A protein surface that mixes charged and aliphatic side chains poses two chemical problems at once. A binder must cover the nonpolar groups, and it must also compensate the polar groups for the water it displaces. The site considered here, on a barstar (barnase inhibitor) domain-containing protein from Streptomyces, presented such a mixture across its helices and adjoining loops. The binder was a nanobody of 117 residues. All structures and effects on binding were computed predictions, and none was measured.

Target sequence: MLSLCSRHHEPVGIDVELHSARPARNWRKSRATLLQSSYGHGDALADAIGSLQLLGVPGRLTAVDLYGDALMNEQVAAVALGEIPALRQRCTDDRQLAALDDLARLLEQCASTPGSYLWFQGD

Starting nanobody: QLQLVESGGGLVQAGGSLRLSCTASGSAFLMGWFRQGPGKEREFVASIGVRNGFKYYVDSVKGRFTISRDNAKNTLYLQMNSLKSEDTAVYYCAALTYSSNSPVVHWGKGTRVTVSS

In silico complex, binder last:
């Protein structure tokens, strides 16, 4: 039995969305600026970032609080994109690697889109 | 303050097995095991997501080591089978939390594992 209010149908972990401008605080209104998203990797992405935080790897990606929300503008996204190759080398699980590759795609698009934001939505 | 207390280390013959335990005083996002062998830097061994149970291993231990967690006891385990001399190390429990929106890693004091031939 499925419930629209049940959390077992919501993404687990962290989702990432690319927005054309700073997203509105109201979720419904925030849909107006949504450009792209990375859903379906939430657990693997959260585990990848968390594993790198556990390893003490410094950087913009590894500074994200995985229980909270974080916004990243295009300038920070450019710095974070540069961190991806080193982070990939520290991950050996295919699910983590796929999540990092999808995140890299969004980081690249954010970095090349003035005024855009990446929105990391944690658990 | 999150406290981590390891146990279960000791001397074991090559090919043997050993189970490490780590009891945590509170919740964490992710927990794991690291080890430091003689003259080497501390290296990652395995980790487990506290909520989702996803497990990650360094390649050299895959198929031989199993990380697990008892949520009710707030206790992390590392089952080490088919032990080799290169597994000789001090094993550290580690836990990831967030304080003021920043990641914080907590460490245990370690438990020594010696694998003899």
């Amino acid at each position: 039995m499925l419930s629209l209010c049940s959390r077992h149908h919501e993404p687990v972990g962290i989702d990432v969305e690319l927005h054309s401008a700073r997203p509105a605080r109201n979720w419904r209104k925030s849909r107006a600026t949504l450009l792209q998203s990375s859903y379906g990797h939430g657990d693997a992405l959260a585990d990848a970032i968390g594993s790198l935080q556990l390893l003490g790897v410094p950087g913009r990606l590894t500074a994200v609080d995985l229980y909270g929300d974080a916004l990243m503008n295009e300038q920070v996204a450019a710095v974070a994109l540069g961190e991806i190759p080193a982070l990939r080398q520290r991950c050996t699980d295919d699910r983590q690697l796929a999540a990092l590759d999808d995140l890299a795609r969004l980081l690249e698009q954010c970095a090349s889109t003035p005024g855009s934001y990446l929105w990391f939505q944690g658990d | 303050q999150l406290q981590l207390v390891e146990s279960g280390g000791g001397l074991v013959q090559a090919g043997g097995s050993l189970r490490l335990s780590c009891t945590a005083s509170g919740s964490a996002f992710l927990m794991g095991w690291f080890r430091q062998g003689p003259g080497k830097e501390r290296e990652f061994v395995a980790s487990i997501g506290v909520r989702n149970g996803f497990k990650y291993y360094v390649d050299s231990v895959k198929g031989r080591f199993t990380i697990s967690r008892d949520n009710a006891k707030n206790t992390l385990y590392l089952q080490m089978n088919s032990l080799k001399s290169e597994d000789t190390a001090v094993y550290y429990c580690a836990a990831l939390t967030y304080s003021s929106n920043s990641p914080v890693v907590h460490w245990g004091k370690g438990t020594r594992v010696t694998v003899s031939s």

Residues are numbered sequentially along each chain, not by an antibody scheme, and belong to the binder unless assigned to the target. In the starting model, Phe34, Phe44 and Val105 covered target Leu54 and Leu55, while Asn52 and Tyr56 hydrogen-bonded to target Asp47 and Tyr98 to target Gln53. Each variant was built on and compared with the best design at that point, termed the parent.

## Variant 1: N52V + T97E

Predicted binding improved after N52V + T97E. Asn52 had hydrogen-bonded to target Asp47, whereas valine, which has no polar side-chain atoms, rested against target Asp43. Neither residue at position 97 made steady contact with the target, but Asn101 gained a hydrogen bond to target Asp65. The contributions of the two mutations could not be separated, and both were carried forward.

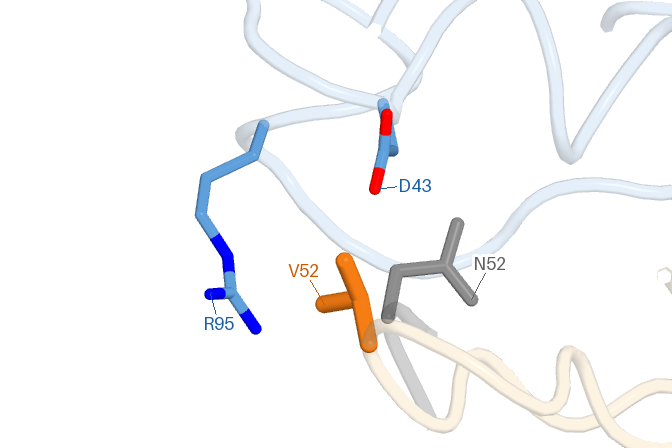
N52V near target Asp43 and Arg95, with the parent superposed on the new pose, the old side chain in gray, the new one in orange and target residues in blue. Dashes in these pictures mark polar contacts in a single prediction; the text goes by what most predictions agree on, which may be fewer bonds.

## Variant 2: L30N

L30N appeared favorable to modelled binding and was retained. Leucine had lain against target Gly50 and Ser51. Asparagine kept the glycine contact and hydrogen-bonded to the backbone of target Asp47. The backbones of Val50, Val52 and Gly53 also gained hydrogen bonds to that aspartate, although Tyr56 lost its own and Phe29 withdrew from target Ala46 and Asp47. The amide probably helped seat the binder so that its loop could surround the carboxylate with backbone NH groups.

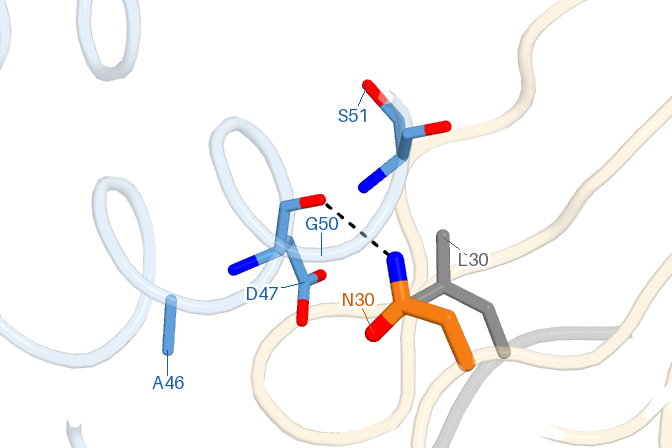
L30N beside target Ala46, Asp47, Gly50 and Ser51.

## Variant 3: F54P + Y56F

The computed effect of F54P + Y56F was strongly unfavorable. Proline, which lacks an amide hydrogen, lost the backbone bond that Phe54 had made to target Asp47, and those from Val52 and Gly53 disappeared too. Phe56 still touched target Ser51 but lacked the tyrosine's hydrogen bond to target Gln96 and its contact with target Arg90. Each mutation removed a donor, so either could have been responsible.

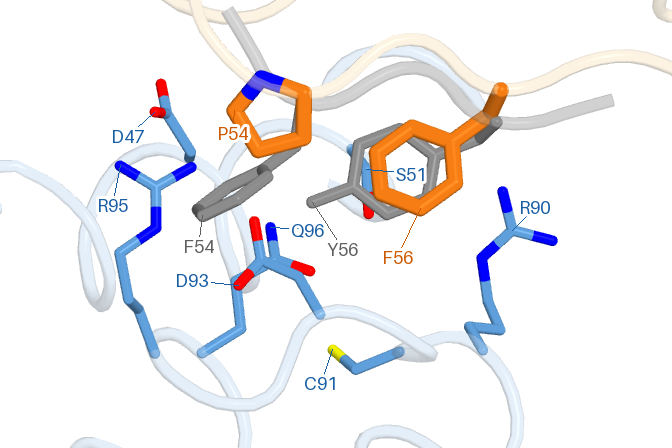
F54P + Y56F among target Asp47, Ser51, Arg90 and Gln96.

## Variant 4: N30H + V52G

N30H + V52G was predicted to weaken binding. Histidine spread over target Gly50, Ser51 and Leu54 without reproducing the asparagine's hydrogen bond. Gly52 lost the valine's contacts with target Asp43 and Asp47, and the backbones of Gly53 and Phe54 also released the latter. Glycine may have made the loop too flexible, although its effect was not isolated.

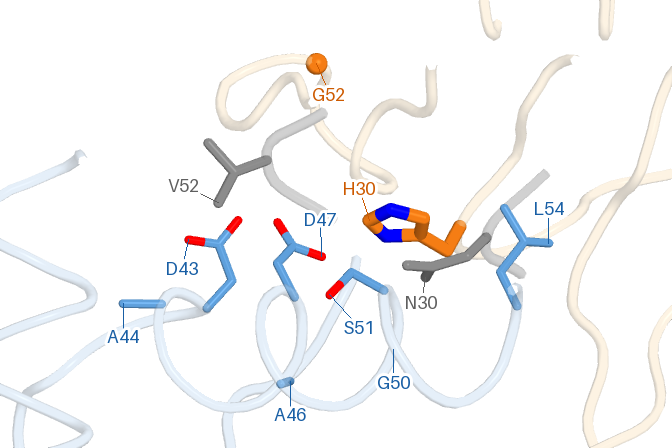
N30H + V52G with target Asp43, Asp47, Gly50, Ser51 and Leu54.

## Variant 5: N30S

Modelled binding by the N30S variant trailed far behind that of the parent. Serine only grazed target Gly50, Ser51 and Leu54, and the hydrogen bond to the backbone of target Asp47 was absent. This single mutation suggested that polarity alone was insufficient at position 30 and that the reach of the asparagine amide mattered.

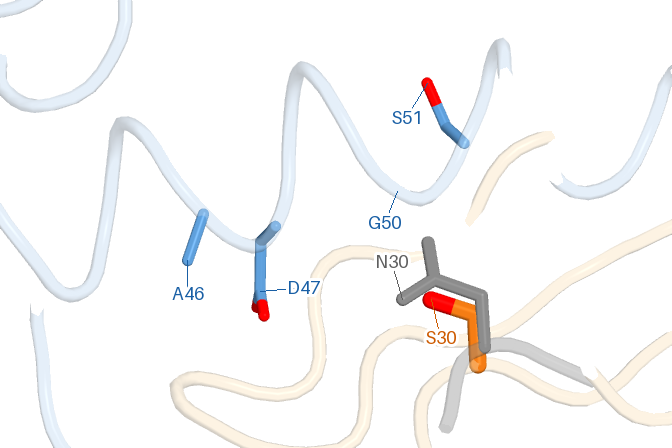
N30S facing target Ala46, Asp47, Gly50 and Ser51.

## Variant 6: V52S + F54Y

The predicted affinity of the V52S + F54Y variant decreased. Both new hydroxyl groups found partners, Ser52 in target Asp47 and Tyr54 in target Asp93, and Phe29 gained packing. However, the hydrogen bonds to target Asp47 from Asn30 and from the loop backbone were lost. The new side-chain bonds apparently did not repay that disruption.

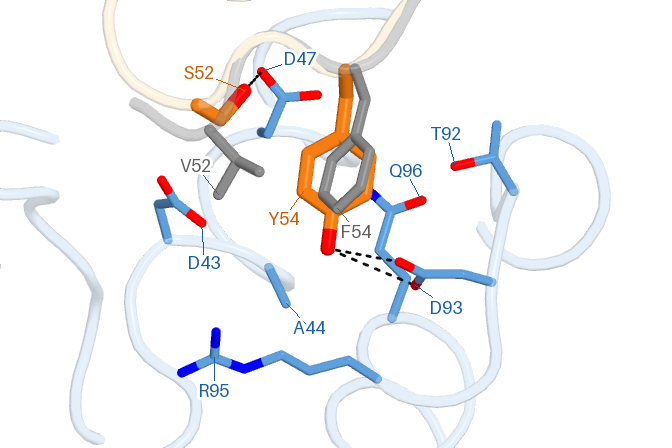
V52S + F54Y near target Asp43, Asp47, Asp93 and Gln96, with the parent superposed on the new pose.

## Variant 7: S102I + V105M

Computed binding deteriorated sharply after S102I + V105M. Position 102 had no steady target contact before or after, and Met105 lay against target Leu54 as valine had. Both side chains became larger, but the contacts did not explain the loss.

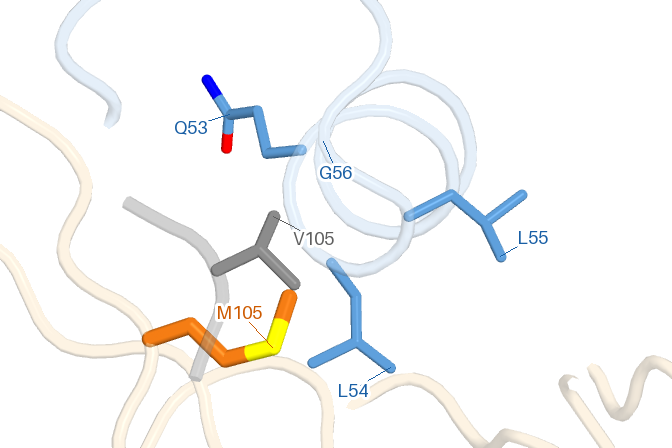
V105M beside target Gln53, Leu54, Leu55 and Gly56.

## Variant 8: S102R

Placed in the parent, S102R appeared unfavorable to predicted binding. Where serine had made no steady contact, arginine merely brushed target Ala63 and Asp65, forming no salt bridge. Arg51 meanwhile lost its salt bridge with target Asp43, which may have contributed to the decline.

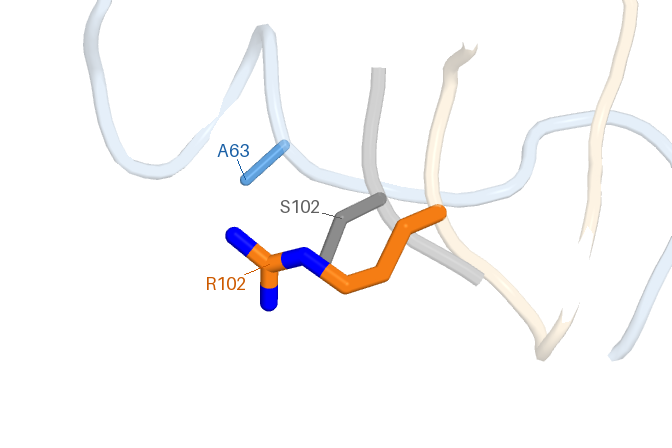
S102R near target Ala63.

## Variant 9: G32W + V50E

The modelled effect of G32W + V50E was highly unfavorable. In the parent, Gly32 had lightly touched target Leu54, and the Val50 backbone had bonded to target Asp47. The variant could not be placed reliably on the target, so its contacts were unknown. Crowding by the indole and repulsion between carboxylates were both plausible causes.

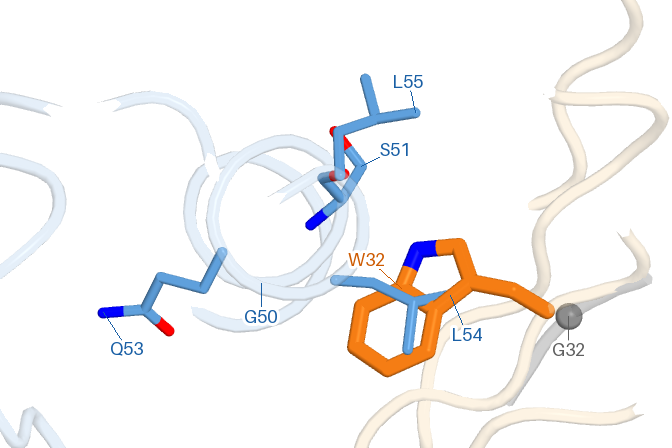
G32W near target Gly50, Ser51, Gln53, Leu54 and Leu55, with the variant superposed on the parent's pose.

## Variant 10: V52K + Y56V

V52K + Y56V was predicted to weaken binding greatly. Lys52 gave up the valine's contacts with target Asp43 and Asp47 and lay close to the like charge of target Arg95. Val56 retained none of the tyrosine's contacts with target Ser51, Arg90 and Gln96, and Gly53 lost its backbone bond to target Asp47. Repulsion and lost packing may both have contributed.

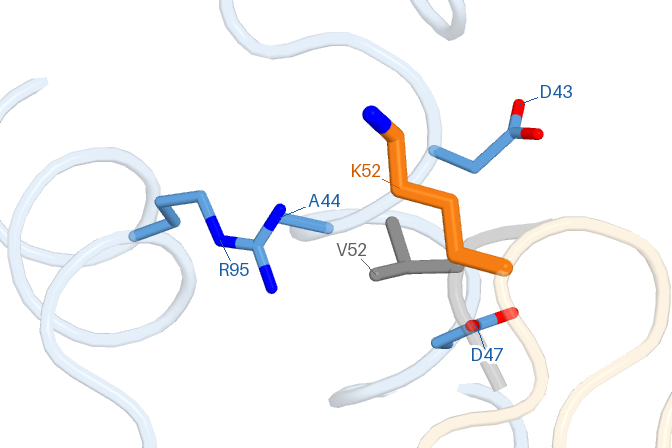
V52K among target Asp43, Ala44, Asp47 and Arg95.

## Variant 11: N30L + G49S

Computed binding by the N30L + G49S variant fell far short of the parent's. Ser49 hydrogen-bonded to target Asp47, which glycine had scarcely reached. The restored Leu30 lay against target Gly50 and Ser51 without the amide's hydrogen bond, and Val50 and Val52 lost their backbone bonds to target Asp47. This partly reversed the changes seen in variant 2, though Ser49 may have carried its own cost.

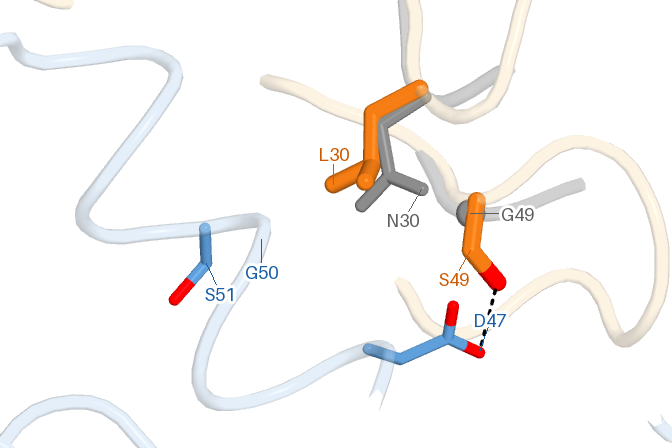
N30L + G49S with target Asp47, Gly50 and Ser51, the parent being superposed on the new pose.

## Variant 12: M31W + G32I

The expected affinity of the M31W + G32I variant decreased steeply. Met31 and Gly32 had made only marginal contact with target Leu54, and the variant yielded no trustworthy binding geometry. As in variant 9, position 32 had been enlarged, which suggested limited room there, but a second mutation confounded both cases.

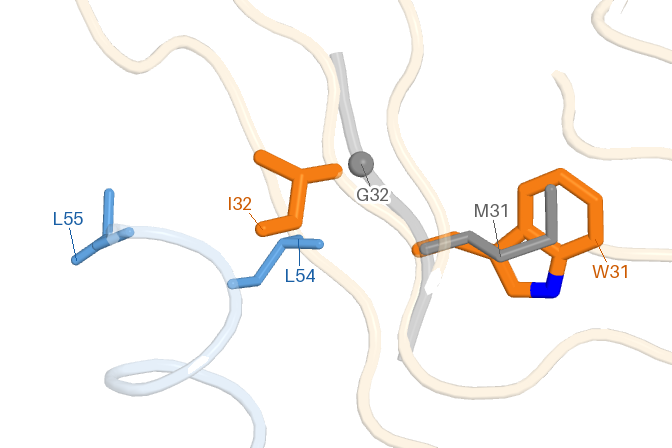
M31W + G32I near target Leu54 and Leu55, with the variant superposed on the parent's pose.

## Variant 13: G49P + F54Y

Predicted binding deteriorated greatly after G49P + F54Y. Pro49 made fuller contact with target Asp47 than glycine had, and Tyr54 hydrogen-bonded to target Asp93 and Arg95. However, target Asp47 lost its bonds to Asn30 and to the binder backbone at positions 50 and 54, and Val52 left target Asp43. Either the rigid proline or the tyrosine's new partners could have displaced the loop.

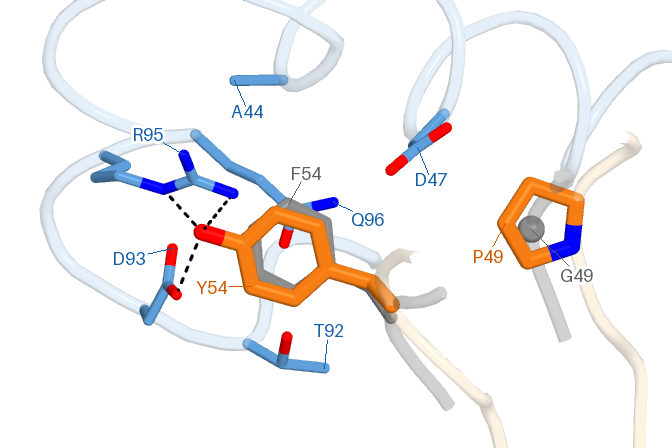
G49P + F54Y among target Asp47, Asp93, Arg95 and Gln96.

## Variant 14: N30G + F54L

N30G + F54L appeared very unfavorable to modelled binding. Leu54 kept the backbone bond to target Asp47 but lost the phenylalanine's contacts with target Ala44 and Arg95. Gly30 lacked the asparagine's hydrogen bond and only skimmed target Leu54. New bonds from Arg51 to target Val12 and Tyr67 evidently did not compensate. The result resembled that of N30S, although the share due to Leu54 was unknown.

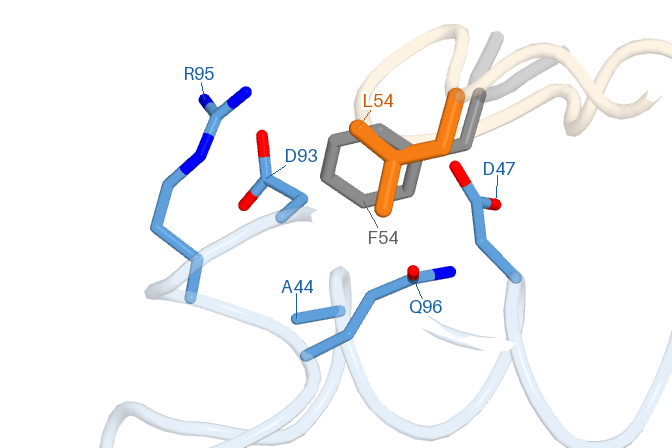
F54L beside target Ala44, Asp47, Asp93, Arg95 and Gln96.

## Variant 15: F29Y + F54S

The computed effect of F29Y + F54S was favorable, and this variant became the parent. Tyr29 preserved the ring contact with target Tyr67 and added a hydrogen bond to it. Ser54 covered less surface than phenylalanine, but kept the backbone bond to target Asp47 and added side-chain bonds to target Asp47 and Gln96. Elsewhere, Phe44 reached target Arg90, Tyr56 reached target Leu87, and the Lys55 backbone bonded to target Thr92. A small polar residue may have let the neighboring strand approach more closely, but neither mutation was tested alone.

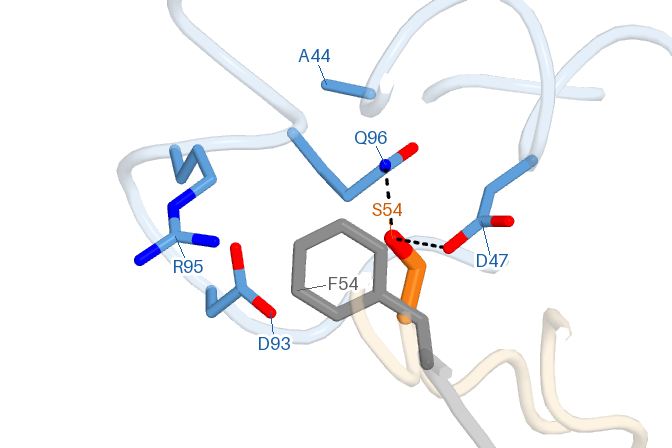
F54S beside target Ala44, Asp47, Asp93, Arg95 and Gln96.

## Variant 16: K55V

K55V was predicted to weaken binding severely. The backbone hydrogen bond to target Thr92 survived, but Phe44 lost contact with target Arg90, and Tyr56 with target Leu87 and Cys91. The effect therefore seemed indirect, with β-branching or the loss of charge perhaps altering how this strand met the target.

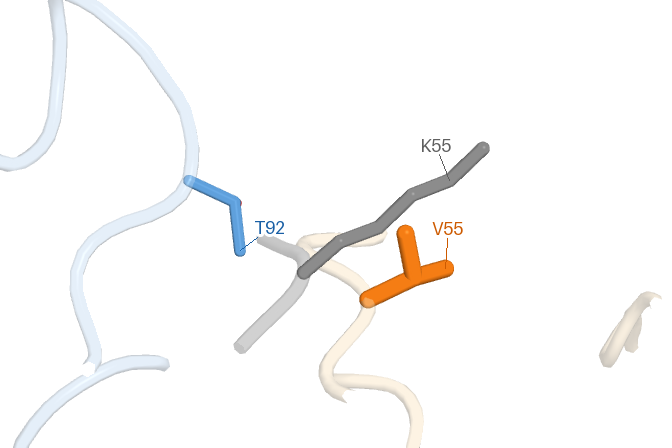
K55V next to target Thr92.

## Variant 17: Y56N + L96I

Modelled binding by the Y56N + L96I variant lagged far behind that of the parent. Tyr56 had hydrogen-bonded to target Gln96 and the backbone of target Asp47 and Ala48, while contacting target Ser51, Leu87, Arg90 and Cys91. Asn56 offered only a bond to the backbone of target Arg90, and Tyr29 and Tyr57 lost hydrogen bonds. Ile96 kept the leucine's contacts with target Gly50 and Gln53 and added target Leu54. Removal of the tyrosine was a plausible cause, but the mutations were not separated.

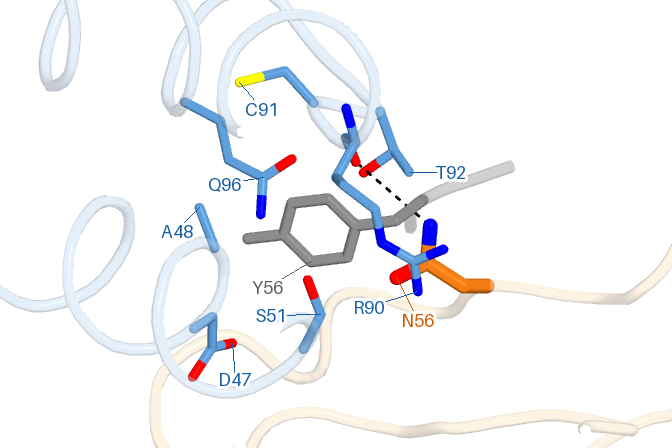
Y56N among target Asp47, Ala48, Ser51, Arg90, Cys91 and Gln96.

## The resulting interface

The best design was variant 15, which carried F29Y + L30N + N52V + F54S + T97E. Its predicted binding was far better than that of the starting nanobody, and its interface was modelled with confidence.

Final nanobody: QLQLVESGGGLVQAGGSLRLSCTASGSAYNMGWFRQGPGKEREFVASIGVRVGSKYYVDSVKGRFTISRDNAKNTLYLQMNSLKSEDTAVYYCAALEYSSNSPVVHWGKGTRVTVSS

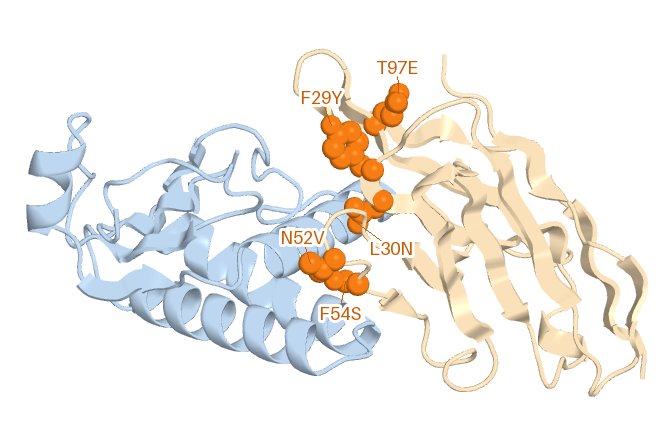
The final complex, with the target in pale blue, the binder in pale orange and the side chains that differ from the start as orange spheres.

The predictions favored a binder organized around target Asp47, with the backbone of binder residues 50 to 54 supplying hydrogen bonds. The clearest side-chain preference was for asparagine at position 30, which bonded to the backbone of that aspartate and outperformed leucine and serine in single mutations. Lys55 was likewise preferred to valine, and Ser102 to arginine. Paired mutations gave less direct support for valine at 52, serine at 54, and tyrosines at 29 and 56 that combined packing with hydrogen bonding. Beside this polar center, nonpolar Phe34, Phe44 and Val105 covered target Leu54 and Leu55, while Leu96, Tyr98 and Pro103 met target Gln53.

With the same caution about pairs, the predictions disfavored bulk at position 32, replacement of Gly49 or Tyr56, proline or tyrosine at 54, and new charges at 50 or 52. Above all, they favored keeping the hydrogen-bond network around target Asp47 intact, since variants that disrupted it fared worse even when they gained other contacts.